# Substitutions in a minibinder against the MakABE regulator

The target is the alpha-pore-forming tripartite toxin MakABE regulator from the Pseudomonas chlororaphis group.

Target sequence: MANVDTGNAAGFKDINVLVVVDVENALATKNLQDNAYLVDNNKSSGSVSEGRSGLITACLNGQFVNWRVAPVVPQNHVKIISFYGPMIAEEICVPMEIKSPGDHHFRGQIQSRSKTGRWEYEVALEMNGAVLKCKAFIQVSQKL

Starting binder: MKKIAKRFFEVVLKHFGPDPETMKEVIEAAKDYFPSPEEKKAFKEWVKILEERFGKKFDIDFD

Computed backbone of the complex, before any changes:
């Protein structure tokens, strides 16, 4: 019973979240939250931003979410090392590293069961040996 | 004018392009990341360039 709605159904397409980082300024200020720009491919289904890094990604139970990171300046290096926060602690979505050649990312399935709500997470990024975190959210709703 | 907005859109285009509907969604999400008058002007110019590139209007509300 994966496919629903013919006119507006997302069909369980993957949700892709991109974390774009101003590495130089994040390191200089020790502030990732104000130097990360998060976007996803699901704004038409209700994703919203509460600031650059406060993205609220709209999700349905059973959907997969992929997280990737890229530096604003291509010569900088940044990688995702882990996820923390209520999203993880309540096992709503527990991203796991996927080490595909040329496409390293983290992927997790929304396992909210019958719950709806908003869960915070922190993504920890490593850049030049430093680890900084920023917060974002998922918003899990029910299909109508 | 900070070059962060320009580089941000170049990274986003590389990652989510060439799908015009995905780019529209990302542009809608990102327009509020650059709130200064100078950044908004640069953002509108980049959206126009992208519209020419894709041959499609995105109808972005910058208000």
């Amino acid at each position: 019973m994966a496919n629903v709605d013919t006119g507006n159904a997302a069909g369980f397409k993957d949700i892709n979240v991109l974390v774009v980082v101003d590495v130089e300024n994040a390191l200089a200020t020790k502030n990732l939250q104000d130097n990360a720009y998060l976007v996803d491919n699901n704004k038409s289904s209700g994703s919203v931003s509460e600031g650059r890094s406060g993205l609220i990604t709209a999700c349905l139970n059973g959907q997969f979410v992929n997280w990737r990171v890229a530096p604003v300046v291509p010569q900088n290096h940044v990688k995702i090392i882990s996820f923390y926060g209520p999203m993880i602690a309540e096992e709503i979505c527990v991203p796991m590293e996927i080490k595909s050649p040329g496409d390293h990312h983290f992927r997790g399935q929304i396992q909210s069961r019958s719950k709806t709500g908003r869960w915070e997470y922190e993504v920890a990024l490593e850049m030049n040996g430093a680890v900084l975190k920023c917060k974002a959210f998922i918003q899990v709703s029910q299909k109508l | 004018m900070k070059k962060i907005a320009k580089r941000f859109f170049e990274v986003v285009l590389k990652h989510f392009g060439p799908d015009p509907e995905t780019m529209k969604e990302v542009i809608e999400a990102a327009k509020d990341y650059f709130p200064s008058p100078e950044e908004k002007k640069a953002f509108k110019e980049w959206v126009k360039i992208l519209e020419e590139r894709f041959g499609k209007k995105f109808d972005i509300d910058f208000d």

Every structure and effect on binding here is a computed prediction, presumably a fair guess, but not a measurement.

1. The first trial changes binder phenylalanine 16 to isoleucine and alanine 29 to arginine. Phe16, in the first helix, contacts target Asn16, Leu18, Val39 and Asn41; Ala29, in the second, meets target Lys43. The variant ranks far lower, so the start remains the working design. No reliable pose emerges. Isoleucine may cover too little surface, or arginine may repel Lys43.

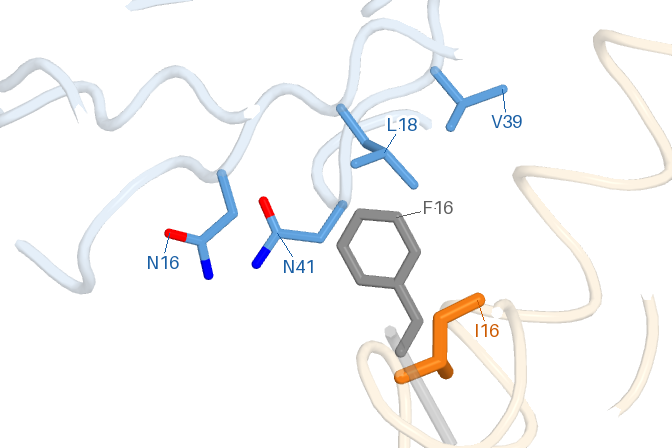
Phenylalanine 16 to isoleucine on the earlier pose, with the old side chain gray, the new orange, and target Asn16, Leu18, Val39 and Asn41 blue. Here and below, any dashes link polar atoms that lie close in one sampled model; the discussion ignores those that don't recur across predictions.

2. Next come phenylalanine 8 to glutamate and tyrosine 33 to phenylalanine. Binder Phe8 rests against target Val20 and Tyr37. Binder Tyr33, in a loop, touches target Tyr37, Gly51 and Arg52 and hydrogen-bonds to Ser49 and the Leu38 backbone. The calculation strongly disfavors the pair and cannot place the binder reliably. Burying a charge or losing the tyrosine hydroxyl could each be responsible.

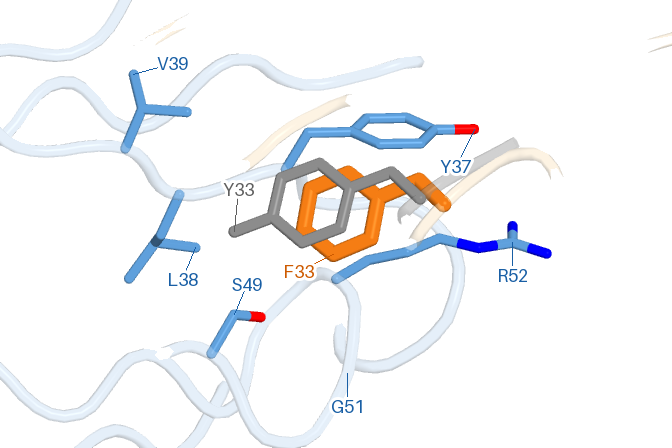
Tyrosine 33 to phenylalanine on the earlier pose, near target Tyr37, Leu38 and Ser49.

3. Now we take valine 11 to isoleucine and alanine 29 to serine. The old residues touch target Val20 and Lys43, respectively. This ranks higher and becomes the working design. Binder Ile11 reaches target Val72 as well as Val20, while the serine only grazes target Val39 and Lys43. The extra hydrophobic reach may help, though neither substitution is tested alone.

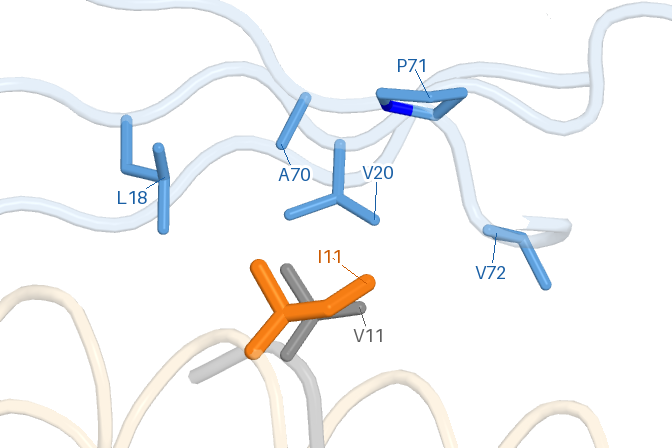
Valine 11 to isoleucine, near target Val20 and Val72.

4. This trial pairs phenylalanine 9 to leucine, off the interface, with tyrosine 33 to histidine, at the loop's hydrogen-bonding site. The pair is predicted to be tolerated, ranking about level, and is not kept. Histidine retains target Tyr37, Leu38 and Arg52, loses Ser49, and hydrogen-bonds to the Gly51 and Arg52 backbones. Binder Glu39 gains a salt bridge to target Arg52. The new bonds may offset the loss.

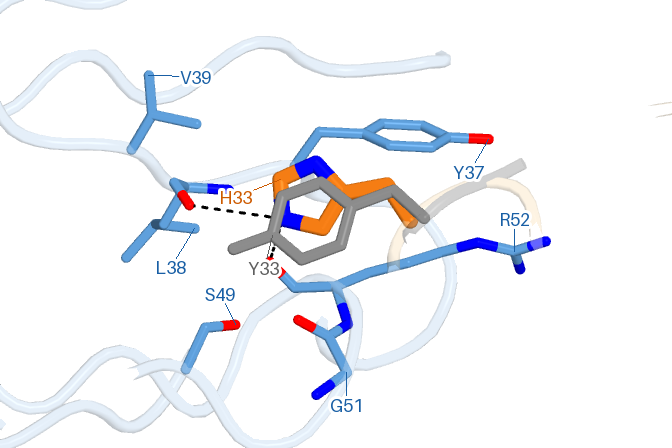
Tyrosine 33 to histidine, near target Leu38, Gly51 and Arg52.

5. Tyrosine 33 to histidine returns, now with leucine 50 to valine, a third-helix position without steady target contact. The variant ranks worse, and its pose is uncertain. Since histidine is tolerated in trial 4, the smaller valine may weaken the binder's own packing, or histidine may depend on its earlier companion.

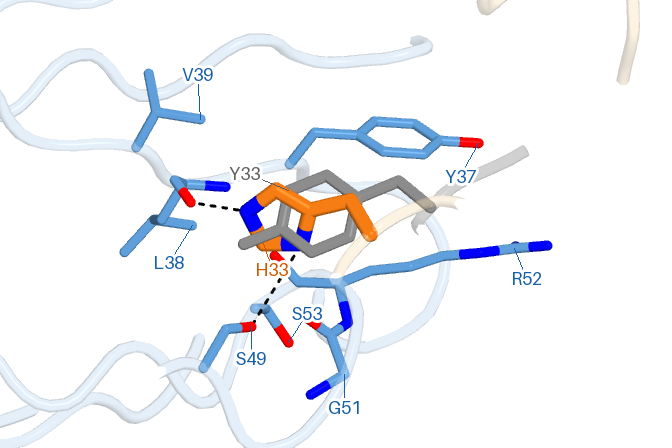
Tyrosine 33 to histidine, near target Tyr37, Ser49 and Arg52.

6. Consider isoleucine 4 to methionine and glutamate 28 to tyrosine. The isoleucine lies against target Tyr37 and Val72, the glutamate against target Lys43. The pair underperforms in silico. Methionine keeps only Val72 and the new tyrosine finds no steady partner. These losses plausibly outweigh a new hydrogen bond from binder Tyr33 to the target's Arg52 backbone.

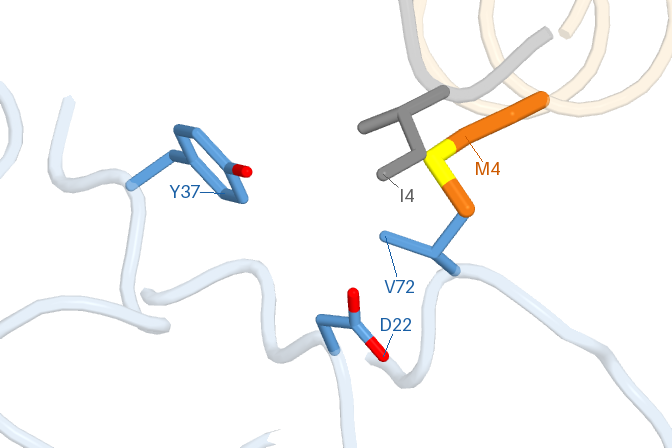
Isoleucine 4 to methionine, near target Tyr37 and Val72.

7. Here we have valine 26 to alanine and tyrosine 33 to asparagine. The valine covers target Val39, and the tyrosine reaches between target Tyr37 and Ser49. The result ranks lower. Alanine only brushes Val39, while asparagine keeps target Tyr37 and Leu38 but loses Ser49, Gly51 and Arg52. Hydrogen bonds gained along the second helix apparently cannot replace the lost packing.

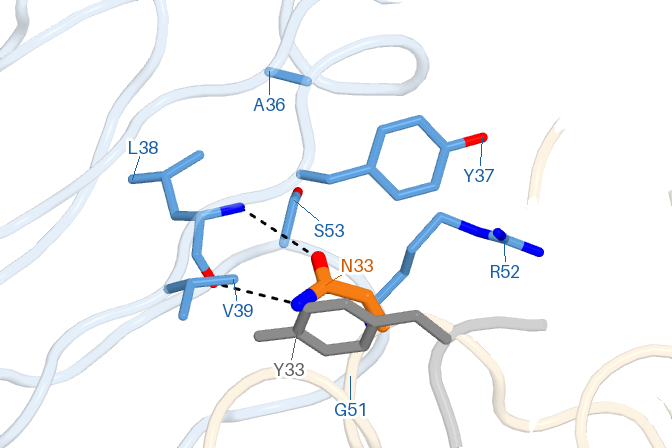
Tyrosine 33 to asparagine, near target Tyr37, Leu38 and Gly51.

8. Aspartate 32 to glutamate lengthens a loop residue that has no lasting target contact. It is disfavored by the calculation. Glutamate just skims target Ser49 and Gly51, and the contacts do not explain the drop.

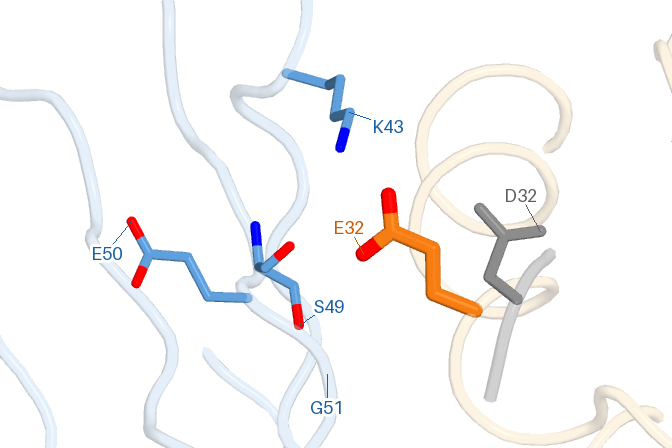
Aspartate 32 to glutamate, near target Ser49, Glu50 and Gly51.

9. Next are isoleucine 4 to leucine, beside target Tyr37 and Val72, and phenylalanine 16 to isoleucine, on the patch around target Leu18. The variant ranks far worse, with no dependable pose. Trial 1 shares the second substitution, which suggests, without proving, that the broad ring matters.

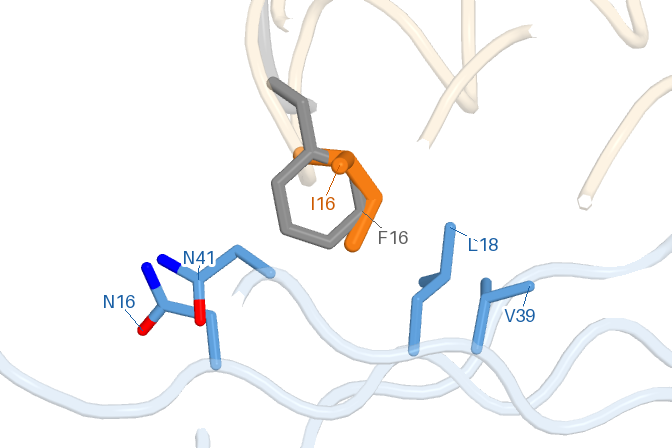
Phenylalanine 16 to isoleucine, near target Asn16, Leu18, Val39 and Asn41.

10. Still in the first helix, we change arginine 7 to glutamate and isoleucine 11 to tyrosine. Both old residues touch target Val72, and the isoleucine also meets target Val20. This is predicted to be severely damaging, and the binder's placement becomes uncertain. Tyrosine may crowd the valines, or the charge reversal may be costly.

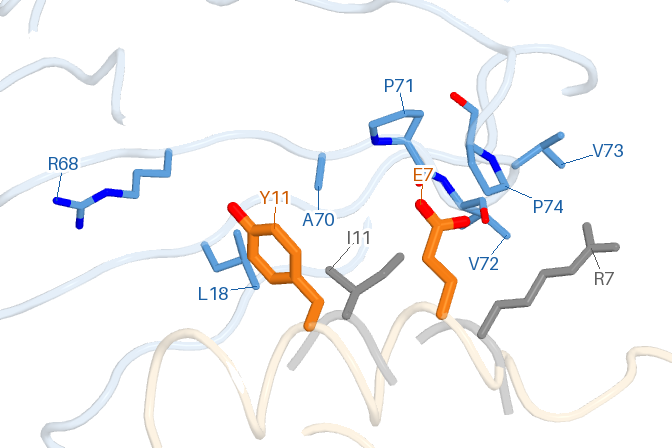
Arginine 7 to glutamate and isoleucine 11 to tyrosine on the earlier pose, near target Leu18 and Val72.

11. At the same valine-facing positions come arginine 7 to serine and isoleucine 11 to tryptophan. This ranks far lower, also without a trustworthy pose. No negative charge is added here, so the likelier shared causes are an oversized ring or the loss of arginine.

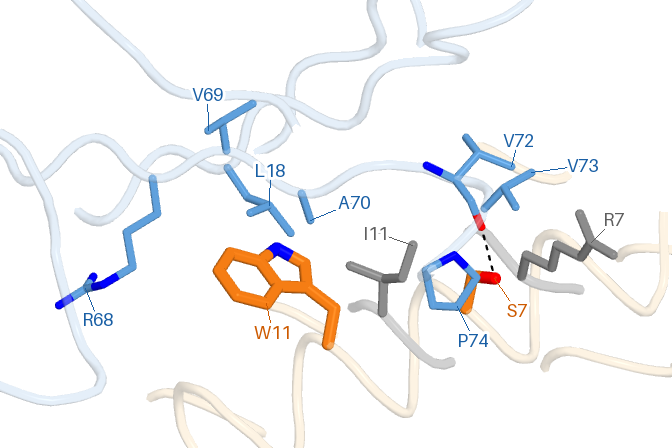
Arginine 7 to serine and isoleucine 11 to tryptophan, near target Leu18, Ala70 and Val72.

12. This trial changes alanine 30 to leucine and phenylalanine 34 to leucine. The alanine lightly touches target Val39, and the loop phenylalanine leans on target Tyr37. The calculation disfavors the pair. Neither leucine holds a target contact, and binder Ile4 also loses target Tyr37. Removing the ring or crowding position 30 may loosen the cluster around that tyrosine.

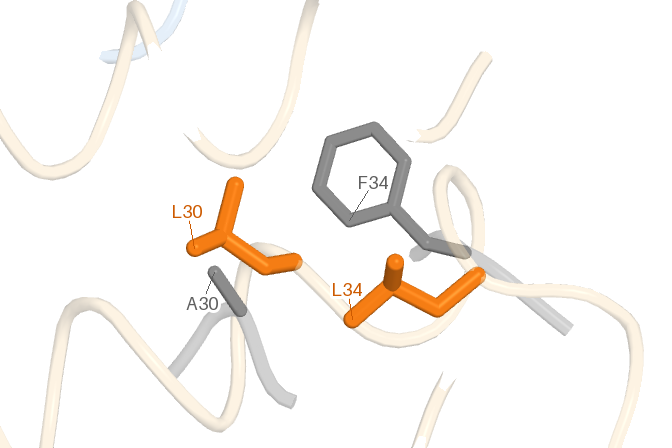
Alanine 30 to leucine and phenylalanine 34 to leucine, with the old binder overlaid on the new pose.

13. Isoleucine 11 to valine, facing target Val20 and Val72, comes with glutamate 28 to aspartate, facing target Lys43. The ranking is essentially unchanged, and the working design stands. Valine gives up Val72, while aspartate adds a backbone hydrogen bond to Lys43 and binder Tyr33 bonds to the target's Arg52 backbone. These changes may cancel, or isoleucine's advantage may be small.

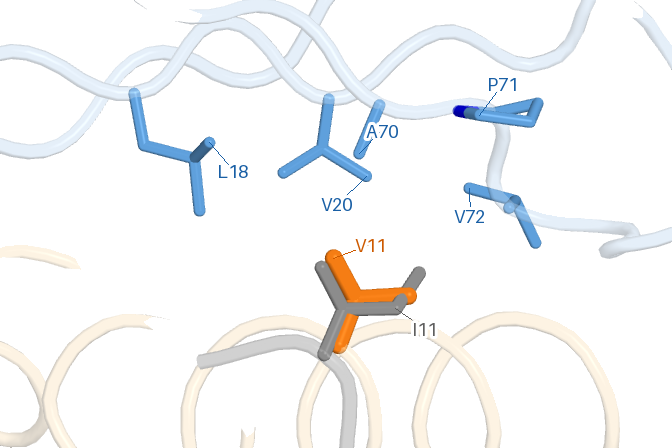
Isoleucine 11 to valine, near target Val20 and Val72.

14. Now take methionine 1 to serine and alanine 5 to isoleucine, at the binder's N-terminal end, where neither residue steadily touches the target. The pair outperforms the working design in silico and replaces it. The new residues also lack steady target contacts, so the interface offers no explanation. Better packing within the binder is one possibility.

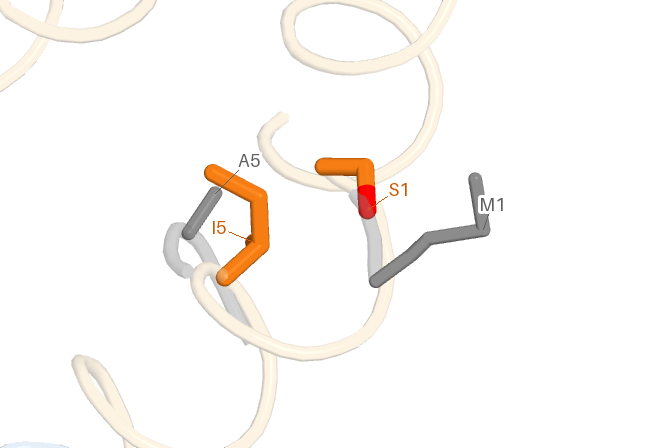
Methionine 1 to serine and alanine 5 to isoleucine, with the old binder overlaid on the new pose.

15. In the loop, we change phenylalanine 34 to methionine and proline 35 to isoleucine. The phenylalanine sits against target Tyr37, and the proline grazes target Arg52. The variant ranks worse. Methionine scarcely reaches Tyr37, isoleucine has no steady partner, and binder Tyr33 loses bonds to target Ser49 and Arg52, although the second helix gains contacts. The aromatic ring or the rigid proline may help position the loop.

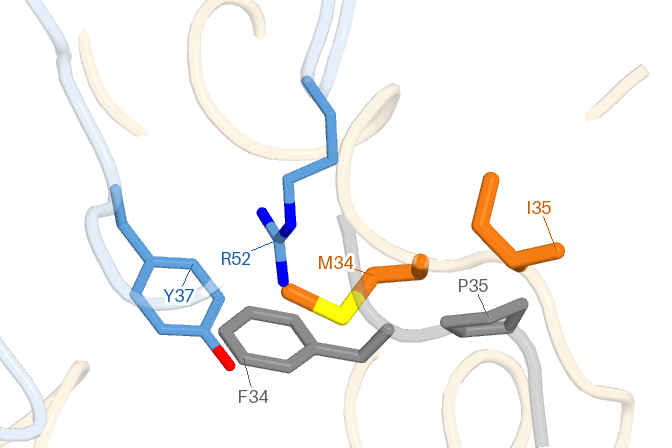
Phenylalanine 34 to methionine and proline 35 to isoleucine, near target Tyr37 and Arg52.

16. At the same sites by target Tyr37 and Arg52 come phenylalanine 34 to arginine and proline 35 to tryptophan. This underperforms in silico. Tryptophan takes over Tyr37, the new arginine meets target Gly51, and binder Glu39 forms a salt bridge with target Arg52. However, binder Tyr33 again loses its bond to target Ser49, and binder Ile4 leaves target Val72, suggesting a poorer overall fit.

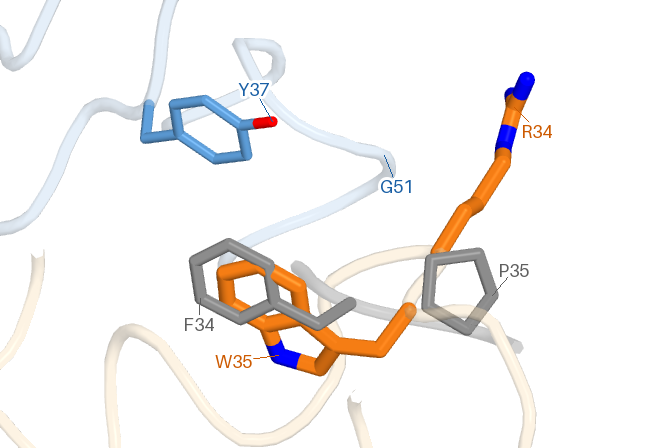
Phenylalanine 34 to arginine and proline 35 to tryptophan, with the old binder overlaid, near target Tyr37 and Gly51.

17. Threonine 22 to aspartate alters a second-helix residue in glancing contact with target Asn41. It is favored by the calculation and kept. Aspartate rests against Asn41 and hydrogen-bonds to it, and binder Glu25 gains bonds to the backbones of target Lys43 and Ser44. A carboxylate is a good acceptor for an amide, and this network probably outweighs the loss of binder Phe8's contact with target Tyr37 and of a loop bond to target Arg52.

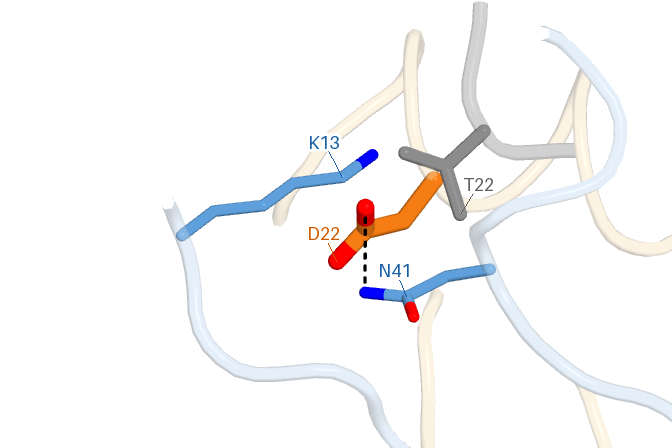
Threonine 22 to aspartate, near target Lys13 and Asn41.

The best design carries Ser1, Ile5, Ile11, Asp22 and Ser29. It ranks far higher than the start, and its interface is confidently predicted.

Final binder: SKKIIKRFFEIVLKHFGPDPEDMKEVIESAKDYFPSPEEKKAFKEWVKILEERFGKKFDIDFD

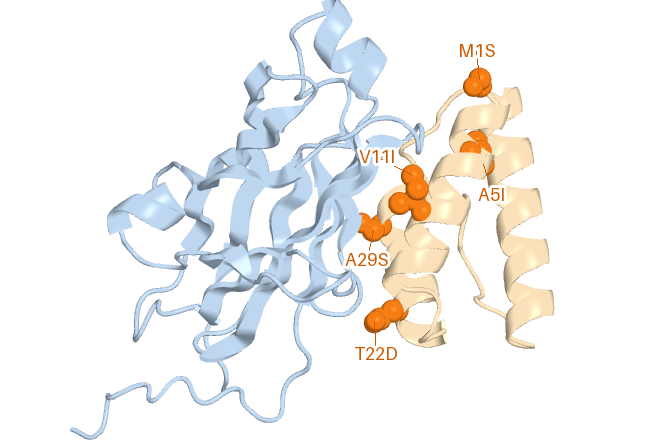
The final complex, with the target pale blue, the binder pale orange, and side chains that differ from the start as orange spheres.

So what does this target want? The predictions favor hydrophobic cover for its strand residues Leu18, Val20, Tyr37, Val39 and Val72. The binder supplies this with rings at positions 8, 16 and 34, branched side chains at 4, 11 and 26, and the long stem of Arg7. Toward the target's loops, they favor hydrogen-bonding groups on the binder: Asp22, Glu25 and a polar ring at 33, most dependably tyrosine.

They disfavor variants that put large rings at binder position 11 while removing Arg7, bury a charge at 8, remove the rings at 16 or 34, shrink 26 and 33, or lengthen Asp32. Only the substitutions at 22 and 32 are tested alone, so the other preferences are less certain.